Side-chain swaps in a nanobody against the HopJ type III effector protein

The target is the bacterial HopJ type III effector protein: MTPEELIARIRQGDRIAFTDTVEAIDSAYHFTPTEFRNGRGDDVVINPAGTNSGSCKIFGFARLHRLSVTETLALFGDYYWEDVLGRPDGDDHRNIRTFMKYGWEGISFPKSPLAPR

The starting binder is a nanobody, numbered sequentially rather than by an antibody scheme: QVQLVESGGGLVQAGGSLRLSCAASGFTIGDYLAAWYRQAPGKQRELVAAISEDGFIHYADFVKGRFTISRGNAKNTVYLQMNSLSVEDTAVYYCATLPIPPTRLGGNYWGQGTQVTVSS

Co-folded model of the target and the binder:
Amino acid sequence: MTPEELIARIRQGDRIAFTDTVEAIDSAYHFTPTEFRNGRGDDVVINPAGTNSGSCKIFGFARLHRLSVTETLALFGDYYWEDVLGRPDGDDHRNIRTFMKYGWEGISFPKSPLAPR
Amino acid sequence: QVQLVESGGGLVQAGGSLRLSCAASGFTIGDYLAAWYRQAPGKQRELVAAISEDGFIHYADFVKGRFTISRGNAKNTVYLQMNSLSVEDTAVYYCATLPIPPTRLGGNYWGQGTQVTVSS
């Protein structure tokens, strides 16, 4: 699936598997593991380079394509729809839950983790 | 004051239909992700359907095309149309909203629930 097809399907409300998201990103971009921050204040999640690569790819991709908070959350597939929304008071998937609270204002990359192939 | 009120539950025969409503007051429900959850006796609460502020819709696998979530902008209300009901759908149904930026940060808001009972 191309990035353009992925974005079109997300915007149509199609159910997208997390693995399909990652495959689409990897098909179009070279990934460089990159530190990134998510959230604000005491809630901040600091993601060292080489950790949480799925989140790093998704946030890097969604920023490049200017996706909304909700469009970006849908890229996580069932990690968002089932794990996070199924237990809204849970403490797993810290990057997803923190992004739900702070959105794009809490996301910081020193450089893009993605470069076009 | 923020309030969610569910209505439309009741007793229905298997194969029948119900339409649940979730009326919001004190805020604009269309600015939030709204969701329906259900809880049957002795079971954990489970997500049924969700609709985001920009119109994304998600259904749990067990819905299998039988339910439709929608939003009535003029009435500040979220709906769940439930068709082809079976006994397994018997539960208390809850409306909830989750804050998503740029909306106000806070906890989740829940209604009191409405009972749906499906008889064979």

The site spans helices and loops. The binder's CDR2 lies against target Thr70, Glu71 and Trp81, its CDR3 reaches target Val69 and Met100 through Gly103, and its framework meets target Arg15, Leu85 and Pro88. All structures and binding outcomes here are computed predictions, not measurements. Each mutant is compared with the parent sequence, meaning the best design so far.

Carrying Y59D in CDR2, the binder is predicted to bind more weakly than the parent sequence. Tyr59 only grazes target Arg15, whereas Asp59 makes a backbone hydrogen bond to it. That contact doesn't explain the loss, and Tyr59 stays.

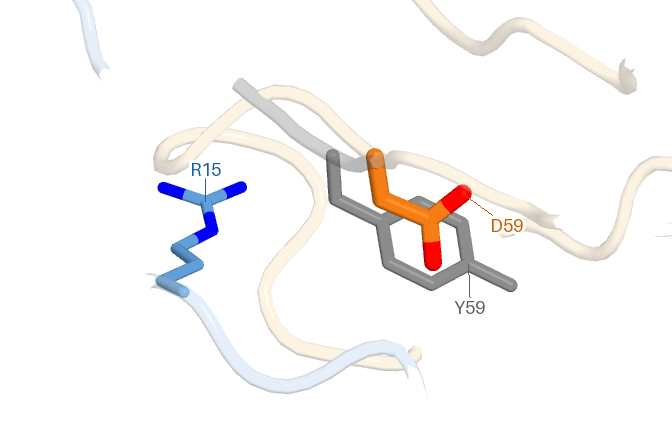
Y59D beside target Arg15, with the old side chain in gray, the new one in orange and the target in blue. These views use one predicted model apiece and draw its polar contacts as dashes; the text goes by what most predictions agree on, which may be fewer bonds.

Predicted binding under Y59F is preserved. Phenylalanine skims target Arg15 just as tyrosine does, so the hydroxyl seems dispensable. The parent sequence is unchanged.

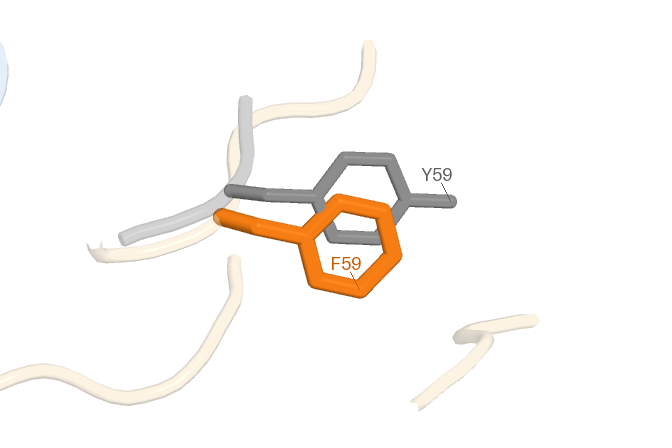
Y59F, with no target residue near enough to draw.

P101G, in CDR3, helps modelled binding and is carried forward. Proline rests against target Met100 through Gly103. Glycine trades that packing for a backbone-to-backbone hydrogen bond with target Met100, plausibly because it has the amide hydrogen that proline lacks. Binder Leu98 also settles against target Pro88, and binder Ile100 against target Met100.

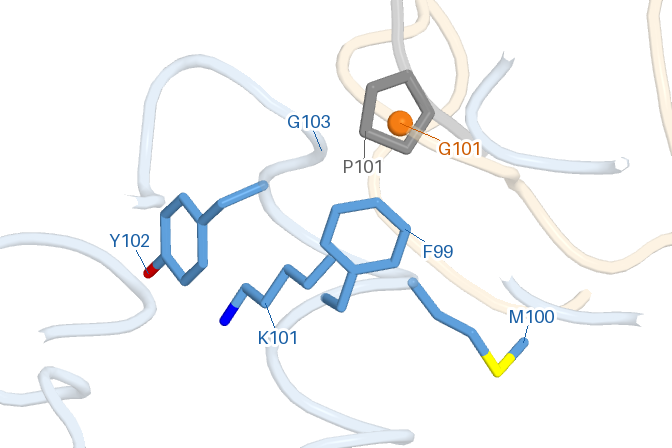
P101G with target Phe99 through Gly103.

With H58W in CDR2, the predicted interaction is weaker, so His58 stays. Both side chains lie against target Arg15 and Trp81. The bulkier indole may fit less comfortably, though the contacts show no clear cause.

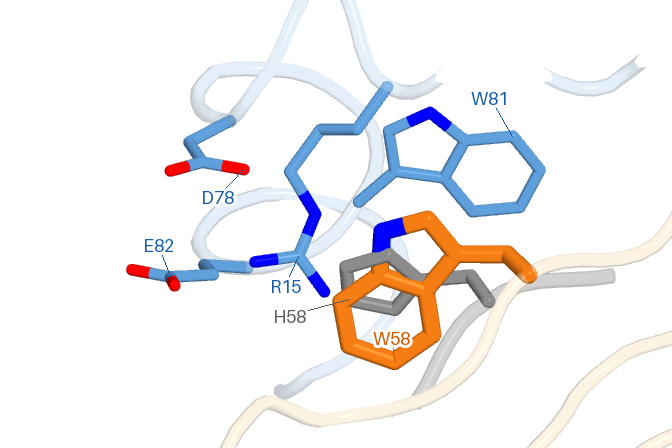
H58W with target Arg15, Asp78, Trp81 and Glu82.

Computed binding under A50W is severely impaired, and the swap is dropped. Ala50 in CDR2 sits just within reach of target Leu85, while the mutant cannot be placed reliably on the target. There is probably no room for so large a ring.

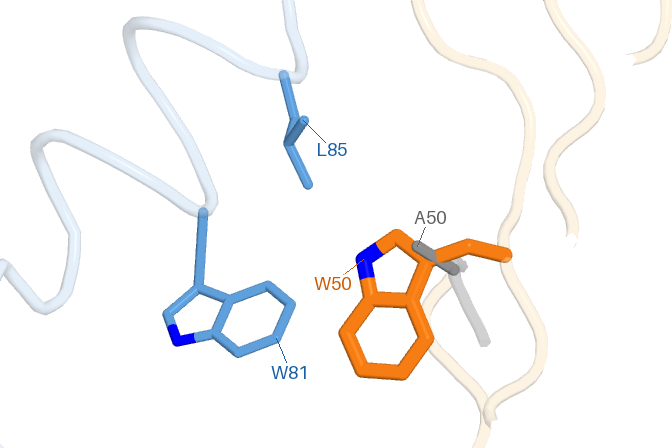
A50W with target Trp81 and Leu85.

L98F, in CDR3, helps predicted binding and joins the parent sequence. Both residues contact target Pro88, but aromatic faces stack well on proline rings, which may explain the gain. Elsewhere, binder Asp61 is no longer near the like charge of target Glu82, and binder Asn108 loses its hydrogen bond to target Asp89.

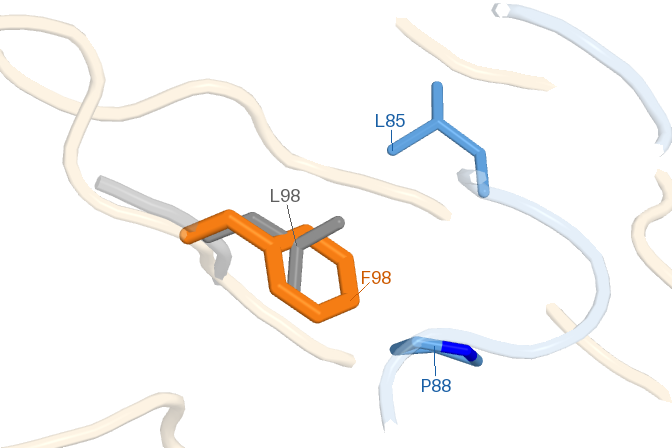
L98F with target Leu85 and Pro88.

Carrying F98E, the binder is expected to hold the target far more weakly. Glutamate leaves target Pro88 for Leu85 and Met100, greasy neighbours that likely suit a carboxylate poorly, and binder Gly101 loses its backbone bond to the target. A new salt bridge from binder Arg45 to target Asp89 doesn't compensate, so Phe98 stays.

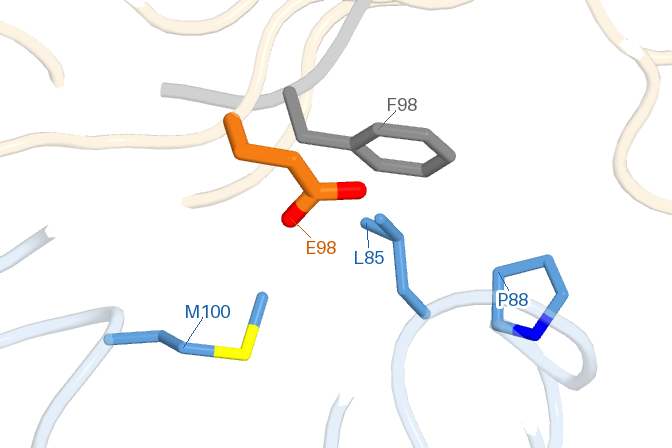
F98E with target Leu85, Pro88 and Met100.

Modelled binding is about the same under I57M. Ile57 in CDR2 only brushes target Gly13, and methionine finds no lasting partner, suggesting that this side chain contributes little. The parent sequence keeps isoleucine.

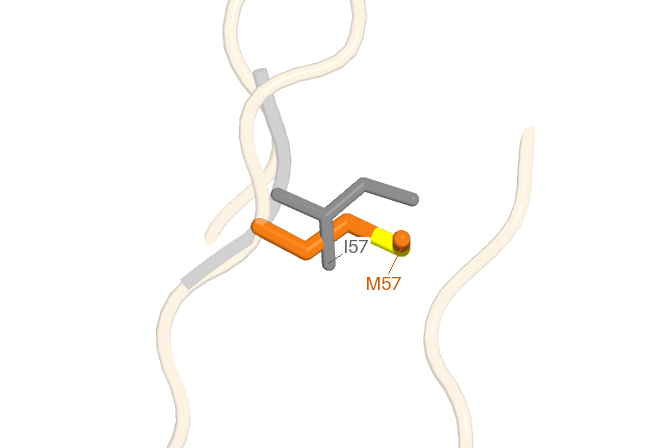
I57M, with no target residue close enough to show.

H58F hurts predicted binding and is set aside. Phenylalanine keeps histidine's contacts with target Arg15 and Trp81, as tryptophan does. An aromatic ring alone therefore seems insufficient, and histidine's polar nitrogens may matter next to target Glu82.

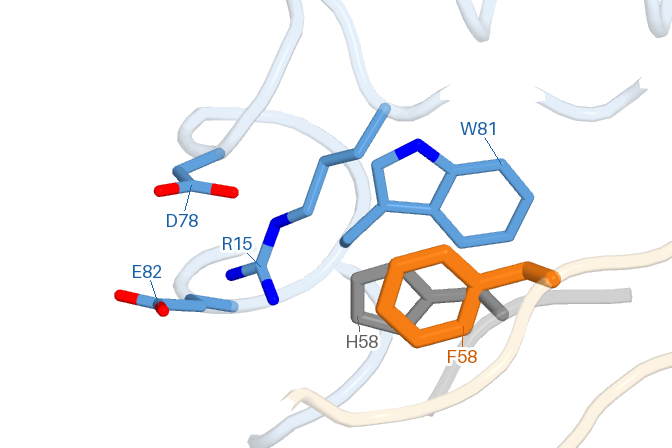
H58F with target Arg15, Asp78, Trp81 and Glu82.

With G101A, the modelled interaction is stronger, and this mutant becomes the parent sequence. Alanine keeps the backbone bond to target Met100 and adds contact with target Tyr102. Its methyl group may also steady the loop while leaving the amide hydrogen available.

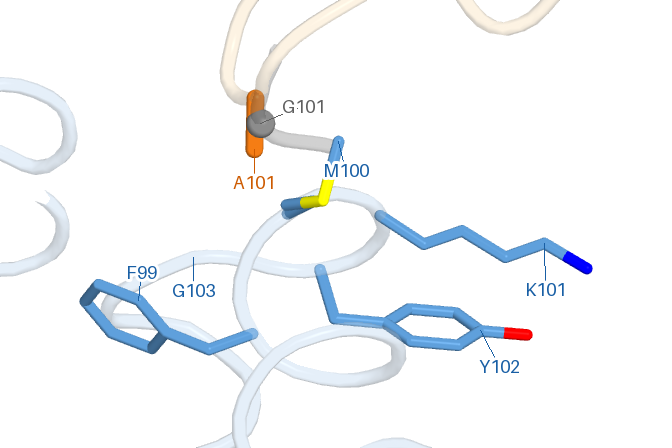
G101A with target Phe99 through Gly103.

Under H58D, predicted binding is badly impaired. In the current parent sequence, His58 lies against target Arg15 and Trp81 and hydrogen-bonds to target Glu82. Aspartate still touches Trp81 and gains a salt bridge to Arg15, but loses the Glu82 bond. A negative charge near that acid probably costs more than the bridge returns, and histidine is retained.

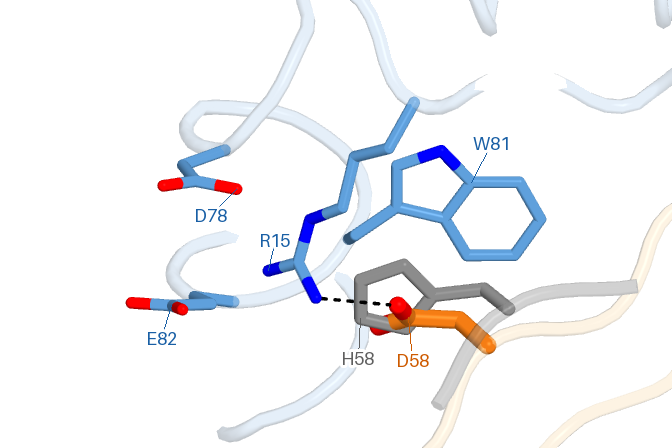
H58D with target Arg15, Asp78, Trp81 and Glu82.

Together, F56I in CDR2 and P102Q in CDR3 help computed binding, and both are kept. Phe56 contacts target Ile10, Thr70, Glu71 and Ala74, while the smaller, branched Ile56 holds on to Thr70 and Glu71 and reaches target Trp81. Pro102 has no stable partner, and Gln102 only grazes target Lys101. Nearby, binder Ala101 shifts from target Tyr102 to Val69, and binder Thr103 takes up Tyr102. Target Thr70 gains contact with binder Ser52 but loses its hydrogen bond to binder Glu53. Neither swap is tested alone, so the credit can't be divided.

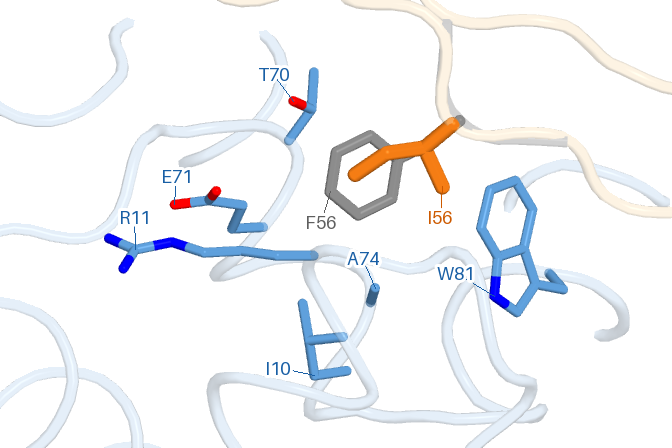
F56I with target Ile10, Arg11, Thr70, Glu71, Ala74 and Trp81.

Carrying A101E, the binder forms a weaker predicted interaction, so Ala101 stays. Glutamate retains the contact with target Val69 and the backbone bond to target Met100, and also reaches target Gly103. The cost may come from putting a charge beside nonpolar Val69, or from changes further off: binder Tyr37 slips away from target Pro88, and binder Asp54 approaches the like charge of target Glu71.

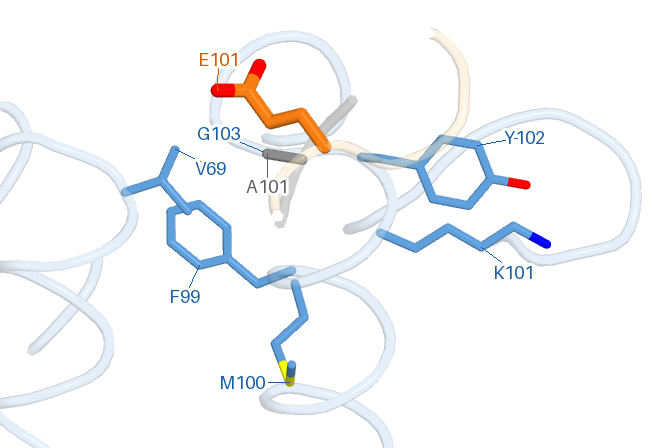
A101E with target Val69 and Phe99 through Gly103.

Expected binding is preserved under I100V in CDR3. Isoleucine lightly touches target Val69, Thr70, Leu73, Tyr80 and Met100, whereas valine sits more definitely against Met100. Either branched hydrophobic residue appears to serve, and the parent sequence keeps Ile100.

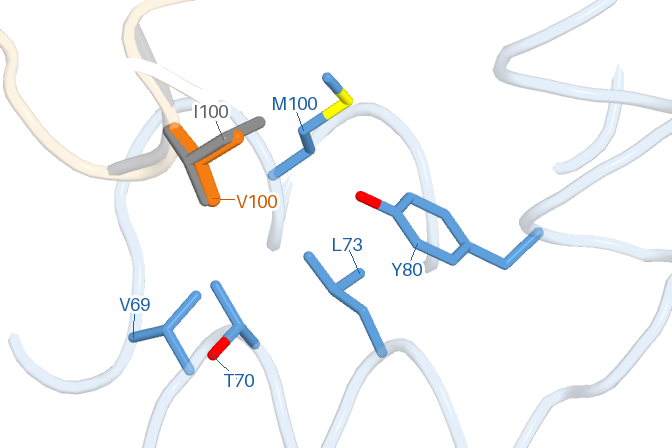
I100V with target Val69, Thr70, Leu73, Tyr80 and Met100.

Pairing L33G in CDR1 with H58V hurts predicted binding greatly, and neither is kept. The mutant has no dependable docked structure, so its contacts can't be read. Glycine removes the side chain that covers target Leu85, and valine cannot make histidine's hydrogen bond to target Glu82. Either swap, or both, could be responsible.

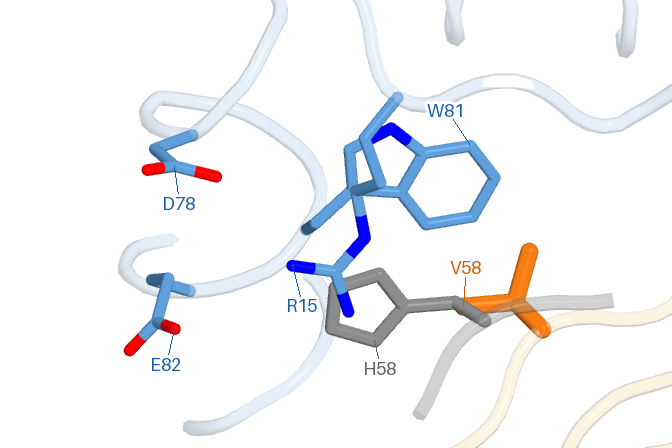
H58V with target Arg15, Asp78, Trp81 and Glu82.

With L33F and the CDR2 swap D54E, the computed interaction is far weaker, and the parent sequence stands. Phe33 still meets target Leu85. Glu54 keeps aspartate's hydrogen bond to target Thr70, though not its packing there, and adds one to target Ser68. However, binder Ile56 loses target Glu71 and Trp81, and binder His58 loses target Arg15. The larger side chains may push CDR2 out of place, but their effects can't be separated.

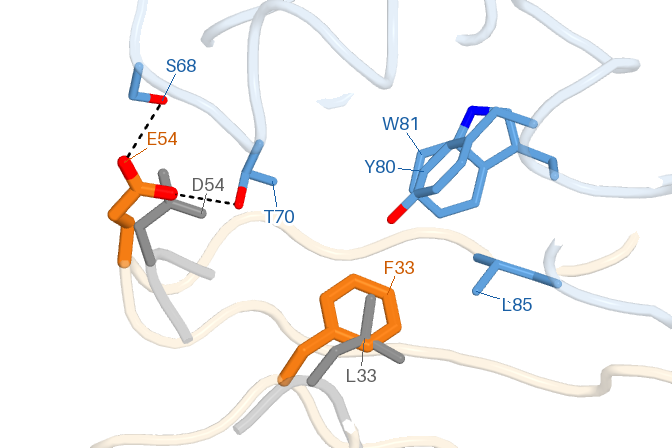
D54E and L33F with target Ser68, Thr70, Tyr80, Trp81 and Leu85.

The best design overall carries F56I, L98F, P101A (by way of glycine) and P102Q. It is predicted to bind far better than the start, with a confidently modelled interface.

Its sequence is: QVQLVESGGGLVQAGGSLRLSCAASGFTIGDYLAAWYRQAPGKQRELVAAISEDGIIHYADFVKGRFTISRGNAKNTVYLQMNSLSVEDTAVYYCATFPIAQTRLGGNYWGQGTQVTVSS

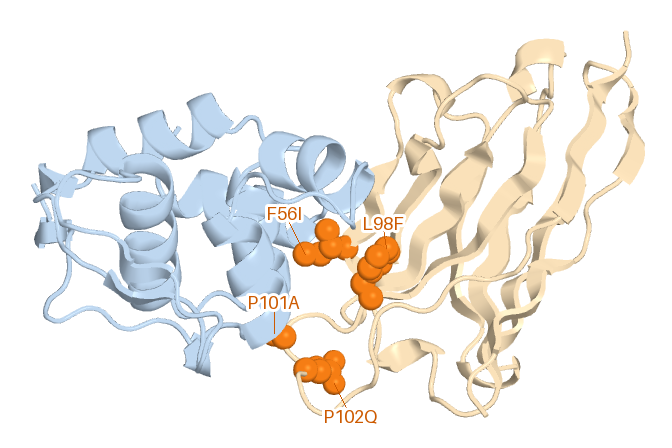
The final complex, with the target in pale blue, the binder in pale orange and the side chains that differ from the start as orange spheres.

Against this target, the predictions favor hydrophobic cover for its Leu85 and Pro88, supplied by binder Leu33, Tyr37, Phe98 and Trp110. At binder position 98, phenylalanine does better than leucine and far better than glutamate. At position 101 they favor a small, uncharged residue whose backbone can bond to target Met100, with alanine the best of those tried.

In CDR2 they favor His58, a compact polar ring that lies against target Arg15 and Trp81 while bonding to Glu82, and every replacement tried there does worse. Binder Ile56 and Gln102 are favored as a pair. Binder Asp54 and Asp61 supply polar links to target Thr70 and Arg15, respectively, and binder positions 57, 59 and 100 tolerate conservative swaps.

The predictions argue against a bulky residue at binder position 50 and against acids at 58, 59, 98 and 101, even when the acid brings a new salt bridge or hydrogen bond.